Substitutions in a minibinder against a glutathione S-transferase

The target is a glutathione S-transferase from Legionellaceae.

Target sequence: MKLYYTKSACSLAVRIVLNELGRTFQEEEVDLRAKRTKTEENYLEINPKGAVPALRLDNGDILTENQIILQYLADITPGQKLLAPVGDLLRYHTLEWVNYIATELHKTVGMFFHPNLQEETKNLFMSMVMARLNYINEQLAKGPYLMGDHFTLPDAYLFVILRWAHYFKMDLSTYKNLDRFMNIVGERPAVVTSLQQEKQ

Starting minibinder: EKVTIQARIFQLNDKFYVHLTAIFKKGEDVDDIEFNVYILKDYDMDKASPVKKLDYKGLFEEFKKYGVSKEKFDKIIKEILQ

Predicted starting complex, target first:
Amino acid sequence: MKLYYTKSACSLAVRIVLNELGRTFQEEEVDLRAKRTKTEENYLEINPKGAVPALRLDNGDILTENQIILQYLADITPGQKLLAPVGDLLRYHTLEWVNYIATELHKTVGMFFHPNLQEETKNLFMSMVMARLNYINEQLAKGPYLMGDHFTLPDAYLFVILRWAHYFKMDLSTYKNLDRFMNIVGERPAVVTSLQQEKQ
Amino acid sequence: EKVTIQARIFQLNDKFYVHLTAIFKKGEDVDDIEFNVYILKDYDMDKASPVKKLDYKGLFEEFKKYGVSKEKFDKIIKEILQ
Repeated sequence: MKLYYTKSACSLAVRIVLNELGRTFQEEEVDLRAKRTKTEENYLEINPKGAVPALRLDNGDILTENQIILQYLADITPGQKLLAPVGDLLRYHTLEWVNYIATELHKTVGMFFHPNLQEETKNLFMSMVMARLNYINEQLAKGPYLMGDHFTLPDAYLFVILRWAHYFKMDLSTYKNLDRFMNIVGERPAVVTSLQQEKQ
Repeated sequence: EKVTIQARIFQLNDKFYVHLTAIFKKGEDVDDIEFNVYILKDYDMDKASPVKKLDYKGLFEEFKKYGVSKEKFDKIIKEILQ
């Protein structure tokens, strides 16, 4: 299978999960402005939505949407510990976190990539971000991970979005549980490898 | 010229696994390849050992501690460098 990615984009969560699962994959870097791959393919022919991640499967099919790709990778990997089986309530609490991050955190922190935000718009989105980070920080008191003692799918996604928050210099200094989370997740073998792979 | 960074999980024996990362250029002499090694008990990624940065010779010595034969070691190396 092949991961279409952009450095430091939300596709890093898919890379982290691939490495956590010990799965082999090919990778293709995408220039999101030009909508072309590093090998000069037209990216809109691969994913008409023009976004990363996209995952090309072994049968040639293309799967998109970060939260869906994460579920698929867990579900096809025998013996994985990132997502509970279908019908187990823990599965749906895990997916509840993935969905919350995708809609409530990714889409608010991600607004700060916009080059021309007016100050009033920045203030609105900052207040939304801080409310969500405060909630997540409180929940991580039970930690060190979102589901407790074990790393699961939403932890990979949260790690990536918190990297954006740090990149934008958002003041997270009062959120001690977020800081602990970032340190513990950042030291995981798969996360170390994932960051190294994107640095080349 | 391109650096390849490839990670896989291999079973060493009944109780131990390795998260093995190889950092290499295709066609590079295996003696020049860097390996990052994390030992895992019971396939538990939450409790990985501290990293060991090993060369090819040091990697074989580490794997021998877990009962890995030369034959199995050679198969693992072939697989991680593909």

All structures and binding outcomes here are computed predictions rather than measurements.

Q: Is the binder's Arg8Gly variant predicted to strengthen or weaken binding to the target?

A: Predicted to strengthen it. Arg8, on the binder's first strand, lies against the target's Thr24, whereas Gly8 only grazes the target's Gly22. Lost contact does not explain a gain, though shedding a long side chain may let the strand settle beside this target loop. The variant becomes the incumbent, the best design so far and the basis for the next trial.

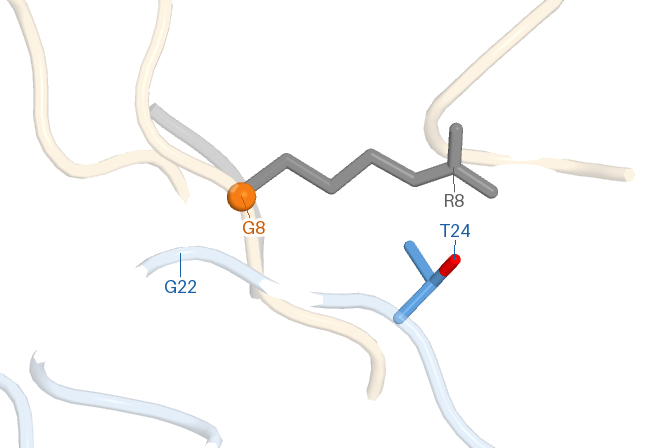
Arg8Gly near the target's Gly22 and Thr24, with the old side chain gray, the new one orange and target residues blue. In every panel, a dashed line is a polar contact in that particular model; the text follows the consensus of the predictions, so the two can differ.

Q: What does Asp46Asn do to binding in the model?

A: It greatly impairs predicted binding. Asp46, in a binder loop, forms a salt bridge with the target's Arg188, rests against and hydrogen-bonds to His150, and bonds to the Phe151 backbone. Neutral Asn46 keeps only a hydrogen bond to Arg188. Losing the charge and much of this network probably accounts for the drop. The incumbent stays.

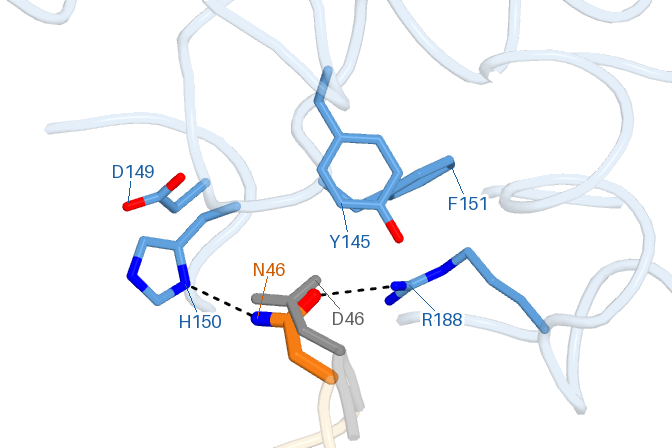
Asp46Asn with the target's Tyr145, Asp149, His150, Phe151 and Arg188.

Q: What happens to predicted binding if we go with Ile5Thr?

A: It gets much weaker. Ile5, on the first strand, nestles against the target's Gln196, Gln197 and Gln200 and makes a backbone hydrogen bond to Gln197. The smaller Thr5 still touches Gln197 and bonds to Gln200, but loses the Gln196 contact and the backbone bond. Since threonine has the same backbone, this suggests a strand sitting differently in this model. Ile5 is kept.

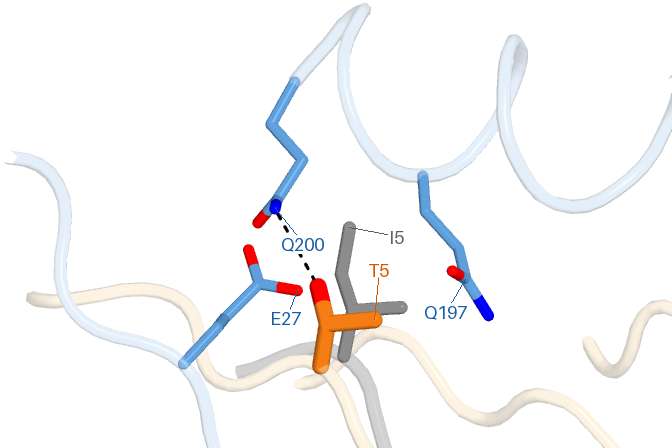
Ile5Thr, with the old binder laid onto the new pose, near the target's Glu27, Gln197 and Gln200.

Q: In short, what is the expected effect of Tyr38Arg on binding?

A: It is expected to diminish binding. On the third strand, both side chains reach the target's Pro189, but a flexible, charged arginine may cover a proline less well than an aromatic ring does. The binder's His19 also leaves Pro189, and its Thr21 loses a hydrogen bond to the target's Thr193. New contacts from binder Lys2 to target Gln200 and binder Glu79 to target Thr24 apparently do not compensate. The incumbent stands.

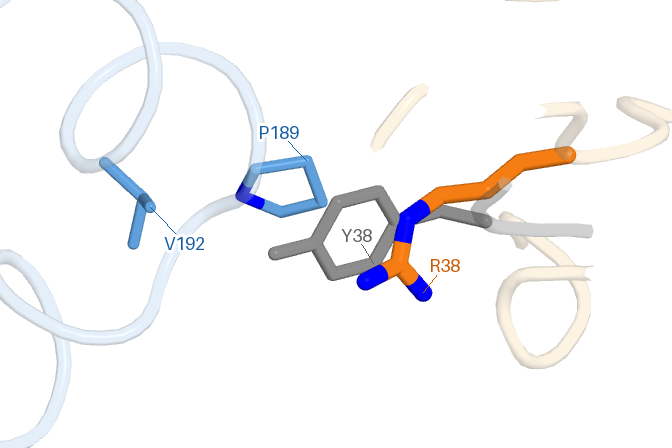
Tyr38Arg beside the target's Pro189 and Val192.

Q: Is Met45Gln predicted to strengthen or weaken binding?

A: Predicted to strengthen it. Met45, in a binder loop, only brushes the target's Glu20, Arg188, Pro189 and Ala190. Gln45 lies against Glu20 and hydrogen-bonds to both its side chain and its backbone, while the binder's His19 gains contact with Ala190. An amide can donate hydrogen bonds where methionine's side chain cannot, which likely suits this acidic spot. This design is the new incumbent.

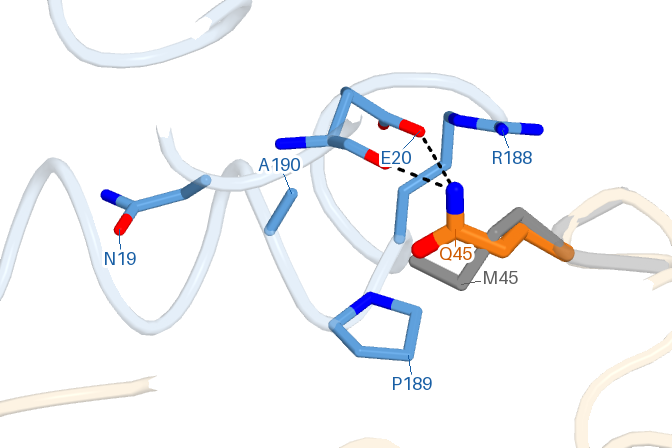
Met45Gln with the target's Asn19, Glu20, Arg188, Pro189 and Ala190.

Q: With Gln45 in place, what does Asp46Asn do to binding?

A: It sharply impairs predicted binding. Asn46 hydrogen-bonds to the target's His150 and Arg188, but the salt bridge and the bond to Phe151 are gone. The binder's Ile9 gains a backbone bond to the target's Gly22, and its Tyr43 reaches Leu21 and Gly79. Meanwhile binder His19 leaves Pro189 and Ala190, and binder Thr21 releases Thr193. The binder seems to shift away from that target helix. Asp46 is retained.

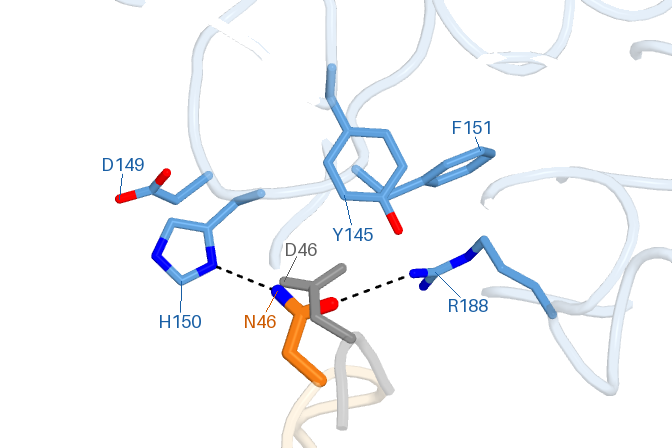
Asp46Asn amid the target's Tyr145, Asp149, His150, Phe151 and Arg188.

Q: And if we make Ile5Thr in the present incumbent?

A: Predicted binding is roughly unchanged. Thr5 gives up contact with the target's Gln196, but this time keeps both the contact and the backbone bond with Gln197, and the binder's His19 gains a hydrogen bond to Thr193. Taken with the earlier trial, this suggests that holding the strand against Gln197 matters more than the isoleucine itself. The substitution is not carried forward.

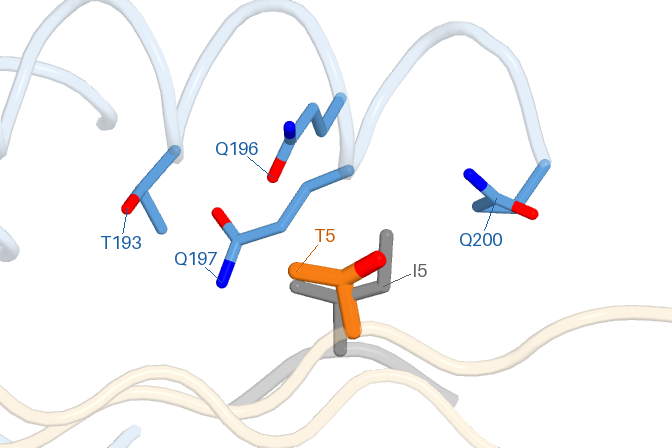
Ile5Thr beside the target's Thr193, Gln196, Gln197 and Gln200.

Q: What is the expected effect of Ile9Glu/Glu62Ala?

A: It is expected to diminish binding greatly. Glu9 touches the target's Gly22 as Ile9 does, and position 62, in the binder's first helix, has no lasting target contact in either form. Binder His19 gains a bond to Thr193, but binder Gln45 loses a bond to Glu20 and binder Asp46 no longer rests against His150. A new negative charge near the target's Glu20 could be unfavorable, but the two substitutions cannot be separated. Neither is kept.

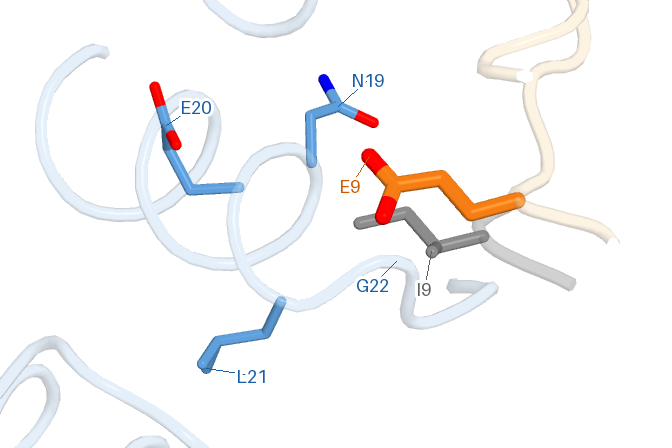
Ile9Glu near the target's Asn19, Glu20, Leu21 and Gly22.

Q: Is Glu79Asp predicted to strengthen or weaken binding?

A: Neither; predicted binding stays about the same. Position 79, in the binder's second helix, makes no persistent contact with the target before or after. Shortening an acidic side chain there plausibly changes little, and the incumbent remains.

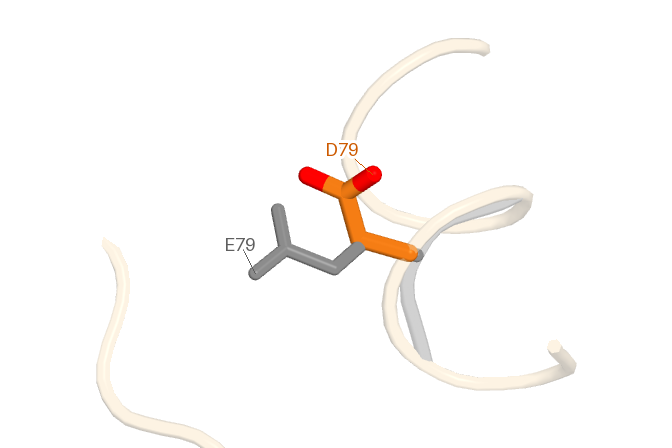
Glu79Asp, with no target residue close enough to be drawn.

Q: What does Ala7Ile/Tyr38Trp do to binding?

A: It severely impairs predicted binding, despite adding contacts. Ala7, on the first strand, only skims the target's Asn19, Arg23, Thr24 and Thr193, while Ile7 presses on Asn19 and Thr193. Trp38 keeps the tyrosine's contact with Pro189 and adds Val192, and the binder's Gln45 gains a backbone bond to Arg188. The extra bulk may disturb a close fit, though this trial cannot say at which position. Both substitutions are dropped.

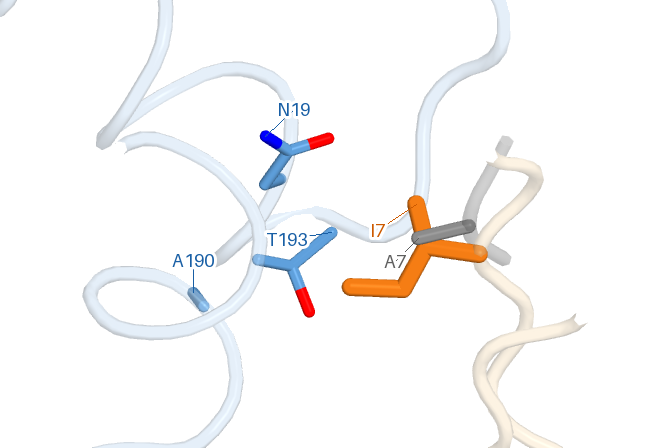
Ala7Ile with the target's Asn19, Ala190 and Thr193.

Q: What happens if we go with Tyr38Phe/Asp46Pro?

A: Predicted binding gets far weaker, and the model cannot place the binder reliably, so no new contacts can be read. Phenylalanine preserves the ring that meets the target's Pro189. Proline constrains the binder loop and cannot reproduce the aspartate's bonds to His150, Phe151 and Arg188. That makes it the likelier cause on chemical grounds, though neither substitution is isolated. The incumbent holds.

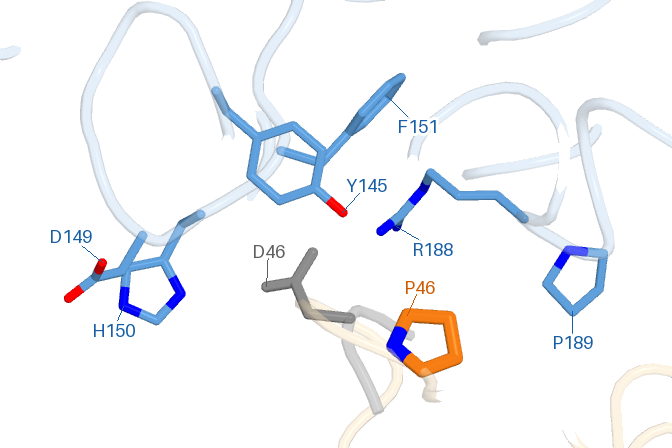
Asp46Pro near the target's Tyr145, Asp149, His150, Phe151, Arg188 and Pro189.

Q: Briefly, what effect is expected from Lys26Glu?

A: Essentially none is expected. This binder loop position has no stable contact with the target as either residue, which is probably why reversing its charge is tolerated. Lys26 stays.

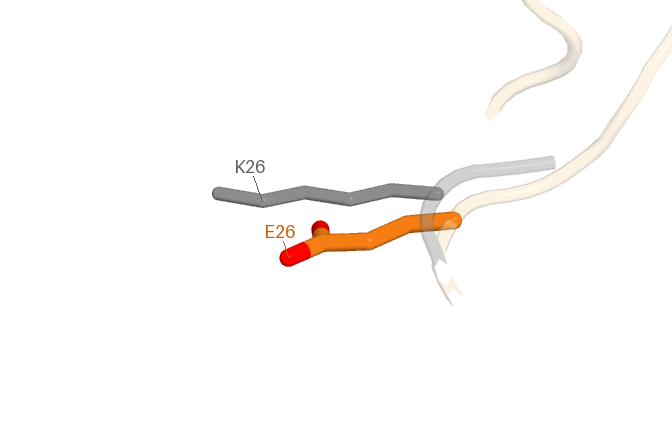
Lys26Glu, with no target residue near enough to appear.

Q: Is Lys2Tyr/Gln45Lys predicted to strengthen or weaken binding?

A: Predicted to weaken it greatly, with no dependable placement of the binder. Tyr2 removes a positive charge close to the target's Lys38, and Lys45 might seem a good partner for the target's Glu20. However, Lys45 replaces an amide that bonds to Glu20 and its backbone, and brings positive charge near the target's Arg188. These are possible costs only, since neither substitution is tested alone. The incumbent is unchanged.

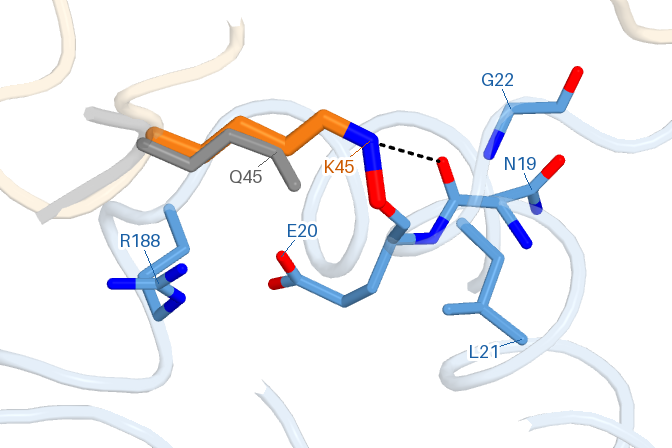
Gln45Lys near the target's Asn19, Glu20, Leu21, Gly22 and Arg188.

Q: What does His19Tyr/Asp46Asn do to binding?

A: It enhances predicted binding. On the binder's second strand, Tyr19 keeps the histidine's contacts with the target's Pro189 and Ala190, and also reaches the target's Asn19, lying against it and hydrogen-bonding to its backbone. Asn46 gives up the salt bridge and the Phe151 bond, but hydrogen-bonds to Tyr145, His150 and Arg188.

Asp46Asn alone fares far worse on this same incumbent, so Tyr19 makes the difference between those two variants, perhaps by holding the binder on the Pro189 helix. Whether Tyr19 would do better still with Asp46 is untested. The double variant becomes the incumbent.

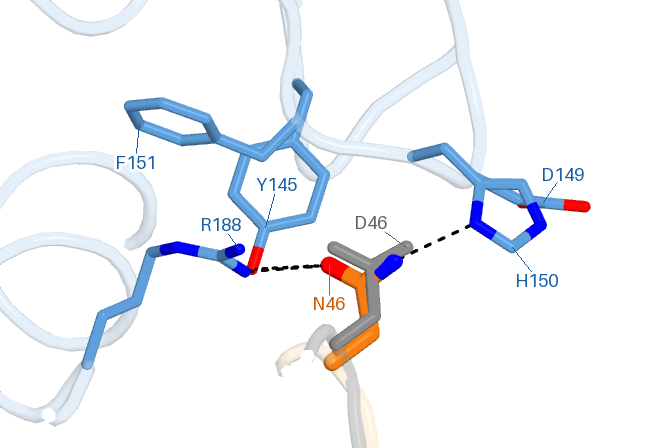
Asp46Asn beside the target's Tyr145, Asp149, His150, Phe151 and Arg188.

Q: What happens to predicted binding with Val3Gln?

A: It gets weaker. Val3, in a loop near the binder's N-terminus, sits against the target's Gln200, which the more flexible, polar Gln3 hardly reaches. Binder Asn46 gains a bond to the Asp149 backbone, but binder Asp42 loses its backbone bond to Lys81 and binder Gln45 fits less closely against Glu20. A compact nonpolar side chain seems to suit this edge better, and Val3 is kept.

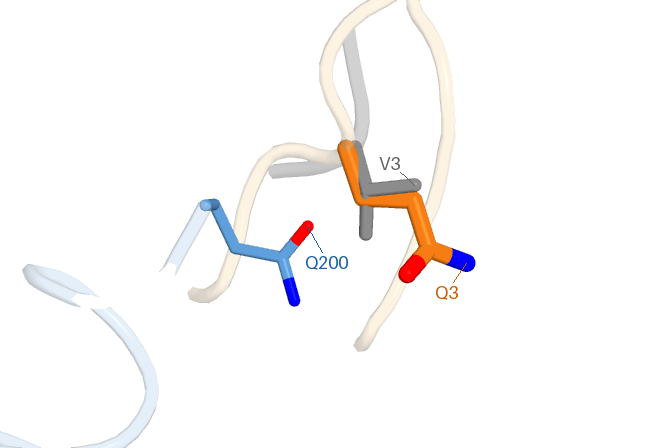
Val3Gln next to the target's Gln200.

Q: What is the expected effect of Ala7Val?

A: It is expected to diminish binding greatly. Val7 presses against the target's Asn19, Gly22 and Thr193, which alanine only skims. Binder Asn46 gains a bond to the Asp149 backbone, but the binder loses the bonds from Thr21 to Thr193 and from Asp42 to Lys81, and the close fit of Gln45 against Glu20. The branched side chain probably acts as a wedge, which would also fit the earlier Ile7 result. Ala7 stays.

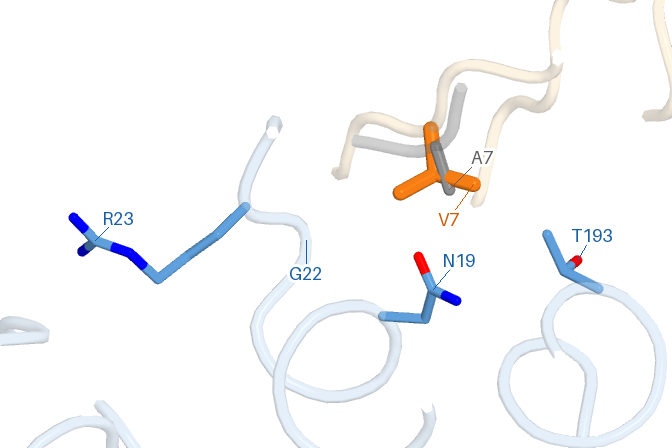
Ala7Val with the target's Asn19, Gly22, Arg23 and Thr193.

The best design overall is Arg8Gly/His19Tyr/Met45Gln/Asp46Asn. It is predicted to bind far better than the starting binder, and its interface is modelled with confidence.

Final sequence: EKVTIQAGIFQLNDKFYVYLTAIFKKGEDVDDIEFNVYILKDYDQNKASPVKKLDYKGLFEEFKKYGVSKEKFDKIIKEILQ

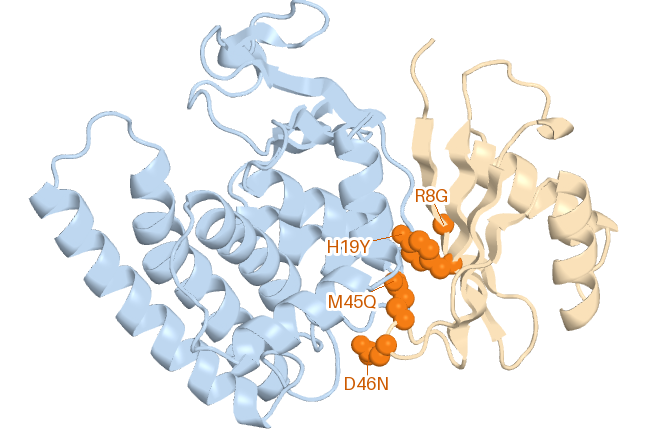
The final complex, with the target pale blue, the binder pale orange and side chains that differ from the start as orange spheres.

The predictions favor a binder that covers the target's Pro189 with Tyr19, Tyr38 and Ala48, with Tyr19 also reaching the target's Asn19 and binder Thr21 hydrogen-bonding to Thr193. Along the first strand, they favor small residues at 7 and 8 and a backbone bond from position 5 to the target's Gln197. Nonpolar Val3, Ile5 and Ile9 supply contacts at the target's Gln200, Gln196 and Gly22.

The binder's loop is best served by hydrogen-bonding side chains: glutamine at 45 for the target's Glu20 and, at 46, aspartate for His150 and Arg188, or asparagine when Tyr19 accompanies it. The predictions disfavor branched bulk at 7, arginine at 38, glutamine at 3 and Asn46 without Tyr19. Glu9, Trp38, Lys45 and Pro46 are suspect, but appear only in paired substitutions.